# Fitting a helical minibinder to a response regulator receiver domain

How does a small protein cover a greasy patch that is ringed by charges? This site, on a response regulator receiver domain-containing protein from Tahibacter, sets valines and leucines among aspartates, an arginine and a histidine. A binder has to bury the nonpolar surface without stranding its polar neighbors. All structures and outcomes here are computed predictions, untested by experiment.

Target sequence: MKFTLLAEEGSRSSGGASPENHRVLLVEDQPDVARVTALGLAHLGVEVRVAATGSAALEQALAFRPTLVLLDLDLPDFNGHEVARRLRAQREFDAVWLVALTSWNTPDMRQRSVEAGMVEHLAKPIDLDVLARLLARLPRAFL

Starting binder, 63 residues: PNSEESERERIRRTAYQIISQLLMLLRIFREEMKKQGDPEERREERREYAEIAISLLERLAAL

Modelled complex:
Amino acid sequence: MKFTLLAEEGSRSSGGASPENHRVLLVEDQPDVARVTALGLAHLGVEVRVAATGSAALEQALAFRPTLVLLDLDLPDFNGHEVARRLRAQREFDAVWLVALTSWNTPDMRQRSVEAGMVEHLAKPIDLDVLARLLARLPRAFL
Amino acid sequence: PNSEESERERIRRTAYQIISQLLMLLRIFREEMKKQGDPEERREERREYAEIAISLLERLAAL
């Protein structure tokens, strides 16, 4: 299922982040969580794609060229911080916002997120208000 | 890992996440149903939200 935004017209941006200019890669292995989170992102006006594994995330990032990656650290088969490190090792992703999602928000986990090049560390569960606030803080993406 | 978390705690976390996702879905549904649009698209959207909600509720009941 694809989520399409109606705000694609080429009118000039009015400043701040414009939803139609952002592409979000959601890395989440639980199908129901991924579907609802993707619906929330689409409702907030961004283009979204879902990757269910760390390896799928690395592959899809190259094709989709996200401006934001929401990265579940609780992946069953791949260290979410390792995905972040591998993305940061590629110049195409120097400016991409990497945001960690986790059920466990300890100081050590937050420190490891910083070391992996992530700009934010968020506790699960996330709701629509948290997503909206995060999107509002994104740098403008005109590429 | 598993040895540091009790089975009861894992179930509670999963339930909390499912309930939170269901709440998010219902909030989105409420706002989207206020919008005008093509009747066939609106019907398809309602069907999709219902299927996701049922899936979430079935997971919750299975805990």

At the start, the binder's first helix lays Gln21, Met24 and Leu25 against target Val36, and Ile28 against target Leu39, Gly40, His43 and Leu128. Its second helix meets target Asp32 and Arg35. Each round makes swaps in the baseline, the best design so far. Residues belong to the binder unless marked as the target's.

## The middle of the first helix and its neighbors

Round 1. Is the predicted effect of Ser20 to Leu, Gln21 to Val and Ile52 to Tyr on affinity positive, negative, or null?

Result: Strongly negative. In the baseline, Ser20 rests on target Pro125, Gln21 on target Val33 and Val36, and Ile52 on target Arg35. Leucine and tyrosine may crowd their sites, but the variant cannot be placed reliably, so the cause is uncertain.

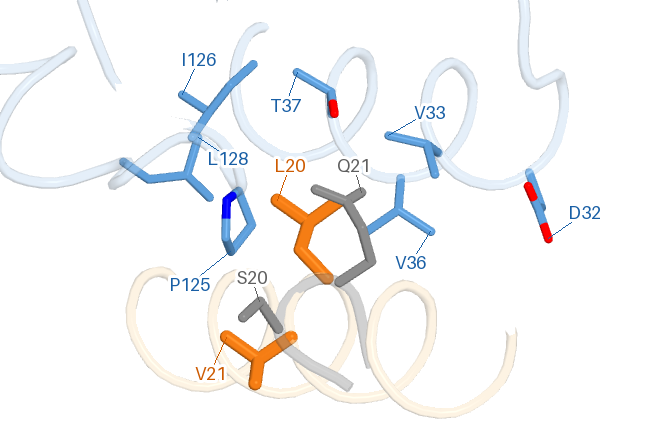
Ser20 to Leu and Gln21 to Val near target Val33, Val36 and Pro125, with old side chains gray, new ones orange and target residues blue. These views use one predicted model apiece and draw its polar contacts as dashes; the discussion ignores those that don't recur across predictions.

Round 2. Is a variant with Glu5 to Asn, Tyr16 to Lys and Arg59 to Lys expected to gain or lose affinity?

Result: Likely neither, and the baseline stays. Lys59 forms a salt bridge with target Asp32, which arginine only grazes, and Ser20 gains a hydrogen bond to the backbone of target Ile126. Lys16 gives up most of tyrosine's contact with target Pro125, perhaps offsetting those gains. Position 5 remains unengaged.

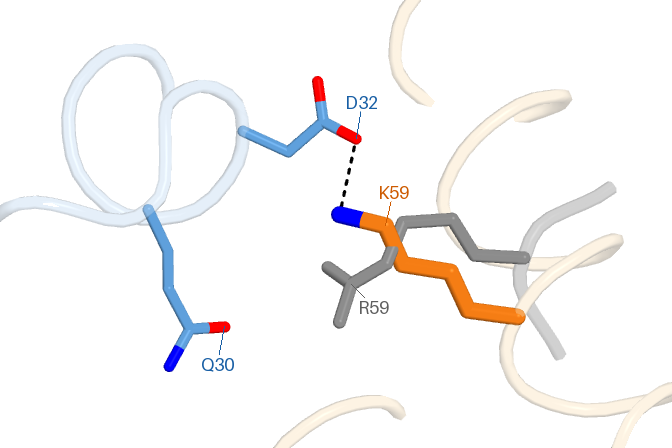
Arg59 to Lys beside target Gln30 and Asp32.

Round 3. What's the likely effect of Glu5 to Val, Met24 to Ile and Ile52 to Trp?

Result: A large predicted loss in binding. No dependable complex emerges. Glu5 has no steady contact to lose, so suspicion falls on replacing flexible Met24, against target Val36 and Asp127, with a branched residue, or on forcing tryptophan beside target Arg35.

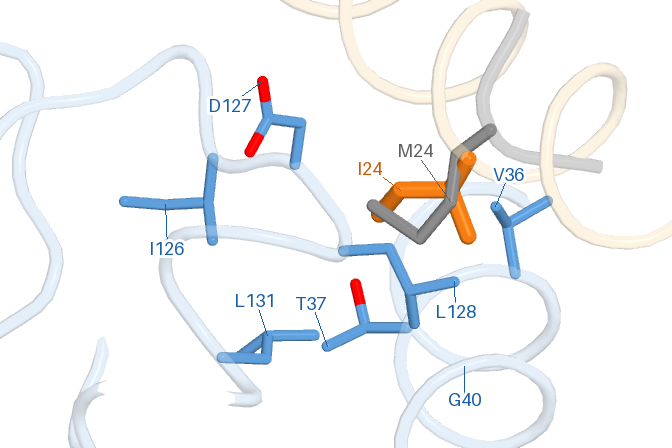
Met24 to Ile near target Val36, Ile126 and Asp127.

Round 4. Is the predicted effect of Gln21 to Ala, Leu25 to Gln and Glu31 to Asp positive, negative, or null?

Result: Strongly negative. Gln21 and Leu25 both cover target Val36, while Glu31 leans on target His43. Shrinking one cover and making the other polar may leave the valine poorly buried, though the variant's placement is too uncertain to confirm it.

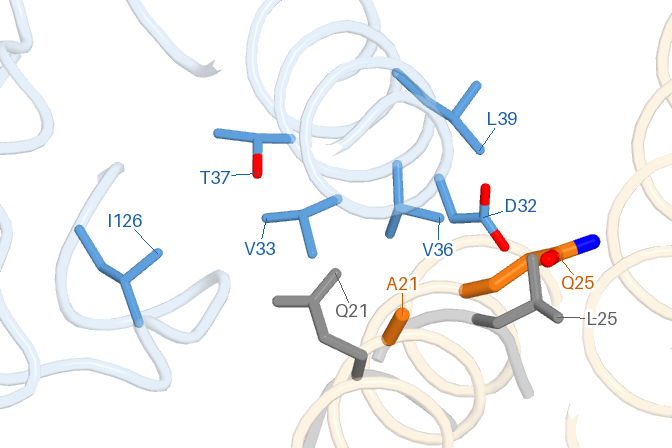
Gln21 to Ala and Leu25 to Gln around target Val33 and Val36.

Round 5. Is a variant with Ile28 to Ala, Glu32 to Gln and Glu48 to Leu predicted to gain or lose affinity?

Result: Predicted to lose a great deal. Alanine probably cannot fill Ile28's place over target Leu39 and Gly40. Leucine cannot reproduce Glu48's salt bridge to target Arg35, and Glu32's hydrogen bond to target His43 may also suffer. With no trustworthy bound structure, these remain possibilities.

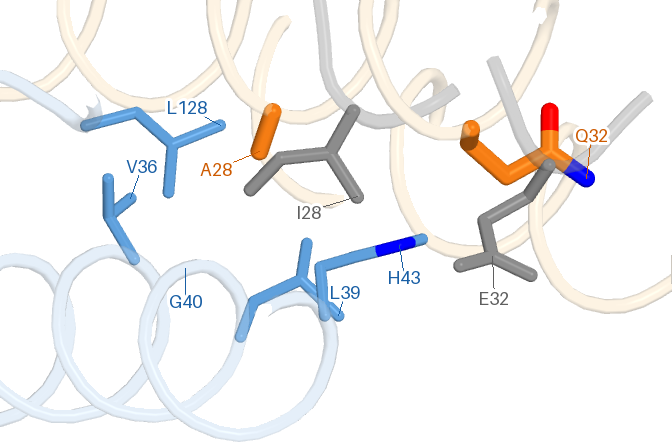
Ile28 to Ala and Glu32 to Gln near target Leu39, Gly40 and His43.

Round 6. What's the likely effect of Gln21 to Ser and Ile28 to Leu?

Result: A predicted gain in binding, and both swaps enter the baseline. Ser21 keeps target Val36 but leaves target Val33. Leu28 keeps target Leu39, Gly40 and His43, though here it misses target Leu128. Elsewhere, Arg13 reaches target Ser103 and Gln17 engages target Gln30 and Lys124, while Glu32 loses its hydrogen bond. The helix may be settling more comfortably, but neither swap can be credited alone.

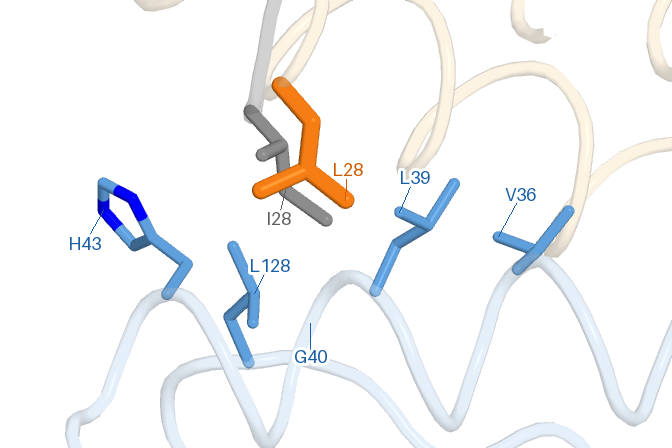
Ile28 to Leu among target Leu39, Gly40, His43 and Leu128.

## The flanks at target Lys124 and His43

Round 7. Is the predicted effect of Gln17 to Ile and Glu41 to Asp positive, negative, or null?

Result: Null, so neither is kept. Isoleucine lies against target Val33 and Lys124 as glutamine does, but cannot hydrogen bond to target Gln30. Burying a more nonpolar side chain may repay that loss. Position 41 has no steady contact either way.

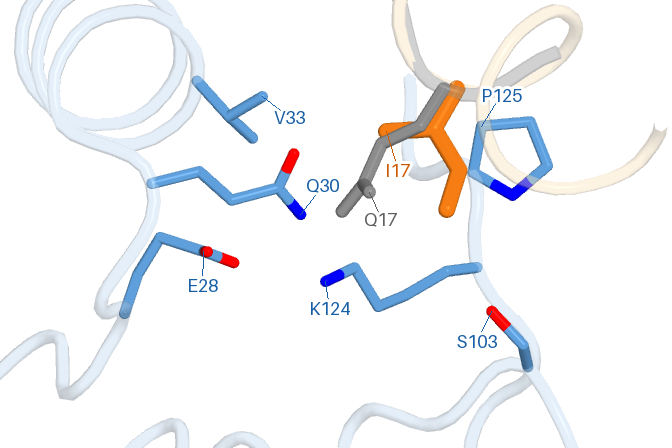
Gln17 to Ile beside target Gln30, Val33 and Lys124.

Round 8. Is a variant with Tyr16 to His, Glu31 to Asp and Glu48 to Tyr expected to gain or lose affinity?

Result: Likely neither; predicted affinity holds, and the baseline stays. Asp31 adds a hydrogen bond to target His43, and Tyr48 spreads across target Met1, Arg35 and Leu39. In what looks like an even trade, the salt bridges from Glu48 and Glu51 to target Arg35 disappear. Position 16 still only brushes target Pro125.

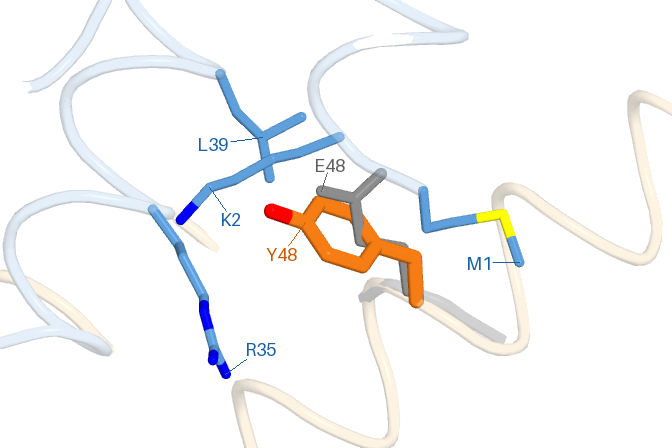
Glu48 to Tyr near target Met1, Arg35 and Leu39, with the old binder laid onto the new pose.

Round 9. What's the likely effect of Gln17 to Ile, Leu23 to Ala and Glu31 to Leu?

Result: A predicted gain in binding, and all three are carried forward. Ile17 behaves as in round 7, and position 23 has no steady target contact before or after. Leu31 takes glutamate's place against target His43, where it may cover the ring without the cost of partly burying a charge. The contacts alone do not explain the gain.

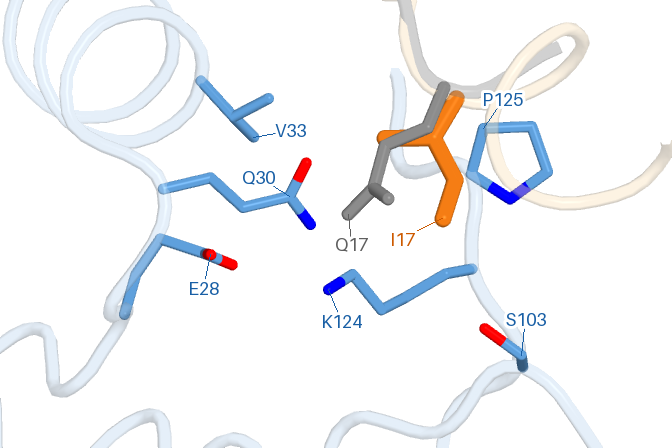
Gln17 to Ile near target Val33, Lys124 and Pro125.

Round 10. Is the predicted effect of Glu9 to Lys, Leu28 to Gln and Glu32 to Arg positive, negative, or null?

Result: Strongly negative. In this baseline Leu28 nestles among target Leu39, Gly40, His43 and Leu128, whereas glutamine only skims the area, suggesting that a polar amide suits it poorly. Lys9 loses glutamate's contact with target Trp104. Arg32 settles on target His43, but Ile17, Arg27 and Leu31 all lose packing.

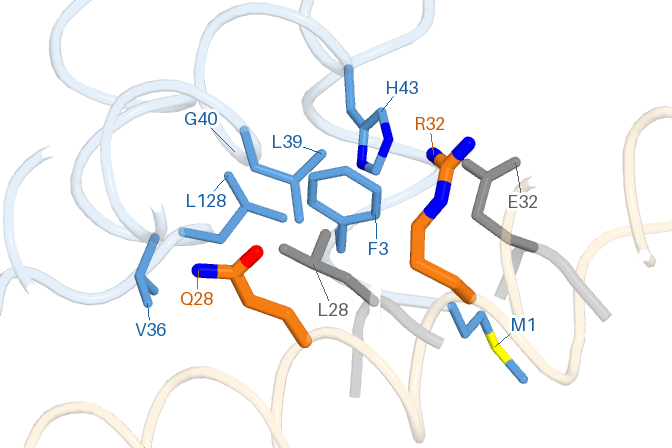
Leu28 to Gln and Glu32 to Arg near target Leu39, Gly40 and His43.

## The second helix and the charged rim

Round 11. Is a variant with Glu32 to Phe, Ile52 to Gln and Leu56 to Gly predicted to gain or lose affinity?

Result: Predicted to lose heavily. Glu32 hardly meets target His43 in the baseline, but Ile52 and Leu56 seat the second helix on target Arg35 and Asp32. Removing both nonpolar side chains could unseat it, and glycine tends to loosen helices. The variant's own contacts are too uncertain to read.

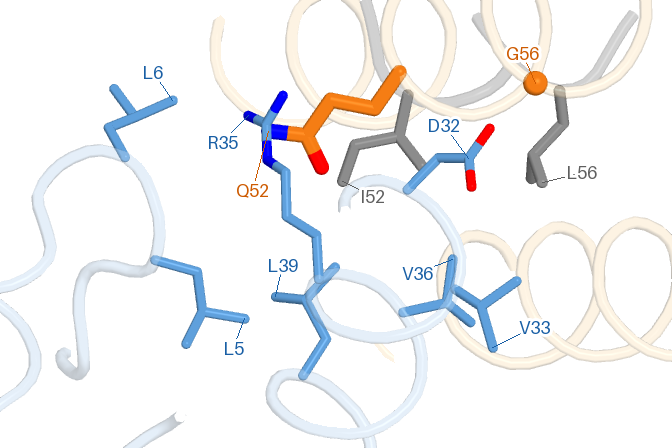
Ile52 to Gln and Leu56 to Gly near target Asp32 and Arg35, with the variant laid onto the earlier design's pose.

Round 12. What's the likely effect of Arg27 to Met, Tyr49 to Asn and Ser55 to Gly?

Result: A large predicted loss in binding. Arg27's salt bridge to target Asp129 and Ser55's hydrogen bond to target Asp32 vanish, and Asn49 scarcely reaches target Leu39, which tyrosine covers. The binder shifts, bringing Met27 onto target Val36 and Asp127. The lost polar links may help keep it aligned.

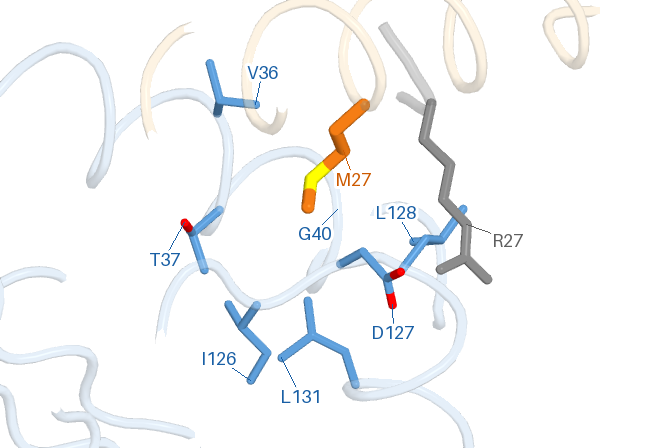
Arg27 to Met near target Val36, Asp127 and Leu128, with the old binder laid onto the new pose.

Round 13. Is the predicted effect of Ile17 to Ser, Arg27 to Asn and Glu48 to Asp positive, negative, or null?

Result: Negative. Ser17 hydrogen bonds to target Gln30 and Lys124, and Arg13 pairs with target Asp74, but these gains apparently fall short. Neutral Asn27 cannot form the salt bridge to target Asp129, Asp48 loses glutamate's faint touch on target Arg35, and Glu51 and Ser55 lose their polar links.

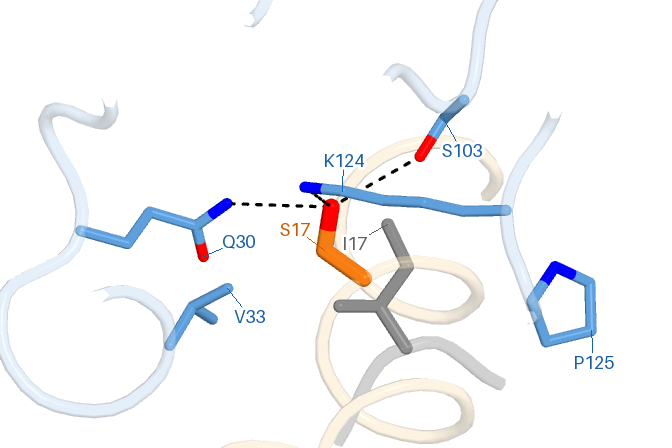
Ile17 to Ser beside target Gln30, Val33 and Lys124.

Round 14. Is a variant with Arg27 to Met, Leu31 to Ile and Tyr49 to Trp expected to gain or lose affinity?

Result: Expected to lose a great deal. The three positions still meet target Leu128, His43 and Leu39, respectively, but the salt bridges from Arg27 to target Asp129 and Glu51 to target Arg35 are gone. Round 8 tolerates losing the latter, making Arg27's charge the stronger suspect.

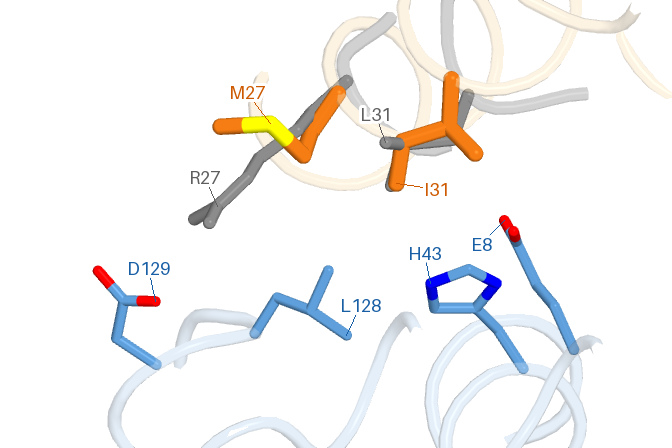
Leu31 to Ile and Arg27 to Met near target His43, Leu128 and Asp129.

## Target Val36 and the adjoining loops

Round 15. What's the likely effect of Met24 to Ile, Leu25 to Val and Glu48 to Leu?

Result: A large predicted loss in binding. Ile24 retains methionine's partners and position 48 still grazes target Arg35, but shorter Val25 nearly loses target Val36. Leu28 also leaves target Gly40, and polar links from the second helix break. Adjacent side chains that branch near the backbone may fit this helix poorly.

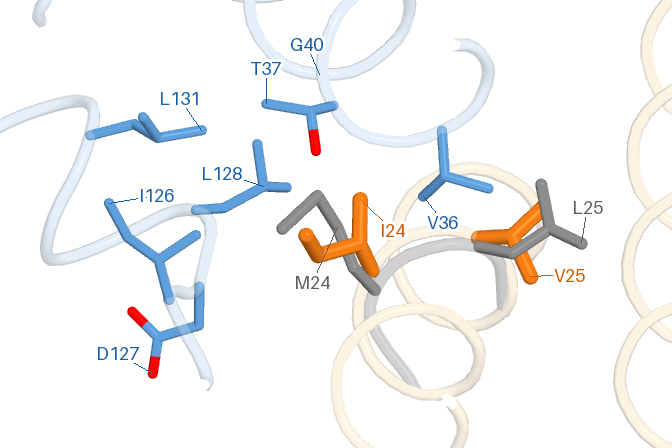
Met24 to Ile and Leu25 to Val near target Val36, Gly40 and Asp127.

Round 16. Is the predicted effect of Met24 to Thr and Tyr49 to Ile positive, negative, or null?

Result: Negative. Thr24 holds target Val36 but not target Asp127, Ile49 loses tyrosine's contact with target Leu39, and Leu25 slips off target Val36. Both replacements may simply lack the reach.

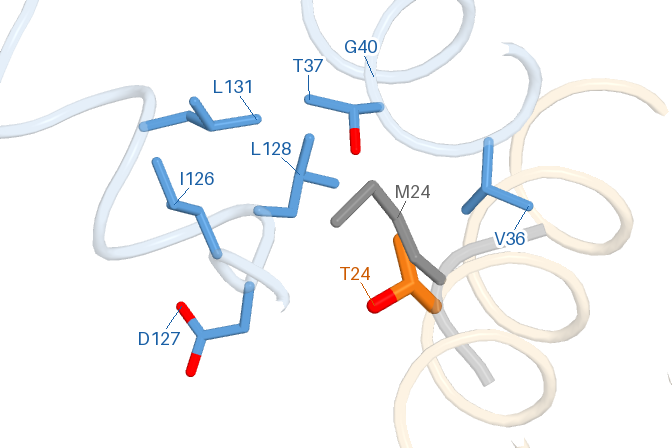
Met24 to Thr near target Val36 and Asp127.

Round 17. Is a variant with Glu5 to Pro, Thr14 to Gln and Ser20 to Gly predicted to gain or lose affinity?

Result: Predicted to gain, and all three swaps join the baseline. Pro5 brings a previously unengaged loop position against target Trp104, and proline often sits well on aromatic rings. Longer Gln14 hydrogen bonds to target Gln30, which threonine only brushes. Gly20 gives up most contact with target Pro125, perhaps making room, as Met24 now reaches target Ile126. Glu51 loses its salt bridge. Each swap's share is unknown.

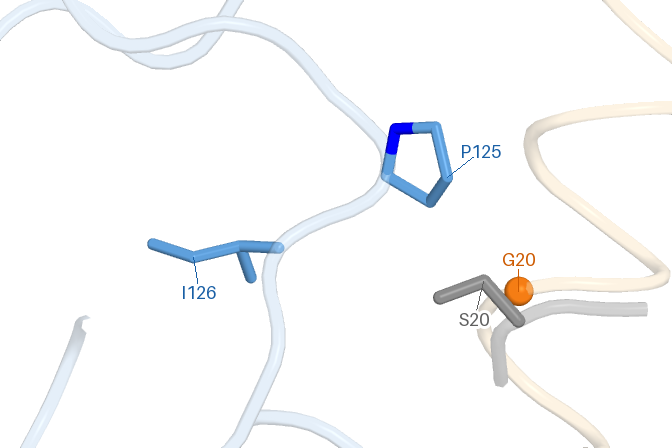
Ser20 to Gly beside target Pro125 and Ile126.

Round 18. What's the likely effect of Arg8 to Glu and Met33 to Ala?

Result: No real change is predicted, and neither is kept. These first-helix positions make no steady target contact before or after, which probably explains why even a charge reversal is tolerated.

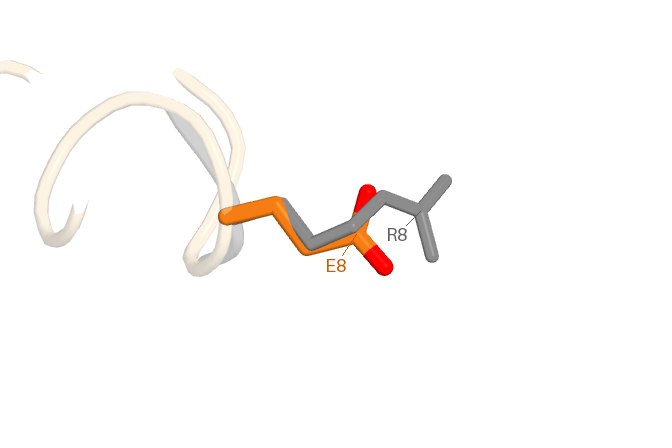
Arg8 to Glu, with no target residue close enough to draw.

Round 19. Is the predicted effect of Tyr16 to Trp, Arg27 to Asn and Leu28 to Tyr positive, negative, or null?

Result: Strongly negative. Trp16 makes fuller contact with target Pro125, but Asn27 loses both target Leu128 and Asp129, and Tyr28 exchanges target Leu128 for target Val36. The missing charge, an oversized ring at position 28, or both may be responsible.

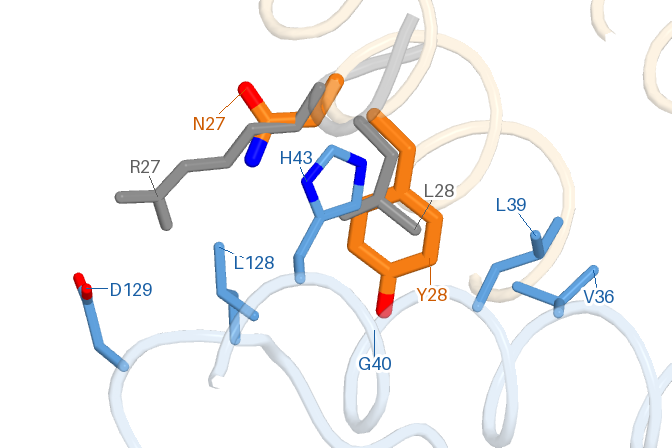
Leu28 to Tyr and Arg27 to Asn near target Val36, Gly40, Leu128 and Asp129.

## The whole interface

The best design is the baseline from round 17, predicted to bind far better than the start. It carries Glu5 to Pro, Thr14 to Gln, Gln17 to Ile, Ser20 to Gly, Gln21 to Ser, Leu23 to Ala, Ile28 to Leu and Glu31 to Leu.

Final sequence: PNSEPSERERIRRQAYIIIGSLAMLLRLFRLEMKKQGDPEERREERREYAEIAISLLERLAAL

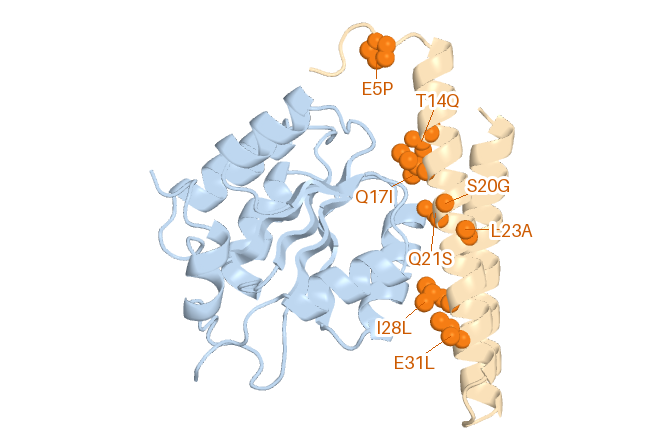
The final complex, with the target pale blue, the binder pale orange and side chains that differ from the start as orange spheres.

What does this target want from a binder? Because the swaps come in groups, preferences at single positions are inferences. The predictions favor a nonpolar stripe on the first helix: Ile17 against target Val33, flexible Met24 and Leu25 on target Val36, Leu28 over target Leu39 and Gly40, and Leu31 against target His43. Small residues fit at positions 20 and 21, while Pro5 and Arg13 extend the interface to target Trp104.

Around the stripe, they favor complementary polar partners, above all Arg27 for target Asp129. Gln14 meets target Gln30, Ser55 and Arg59 meet target Asp32, and the more replaceable Glu48 meets target Arg35, with aliphatic Ile52 and Leu56 seating the second helix.

The predictions argue against removing the positive charge at 27, putting polar residues or those branched near the backbone at 24 or 25, and making 28 tiny, polar or aromatic. Replacing Tyr49, or making 52 aromatic or polar, also consistently accompanies weaker predicted binding.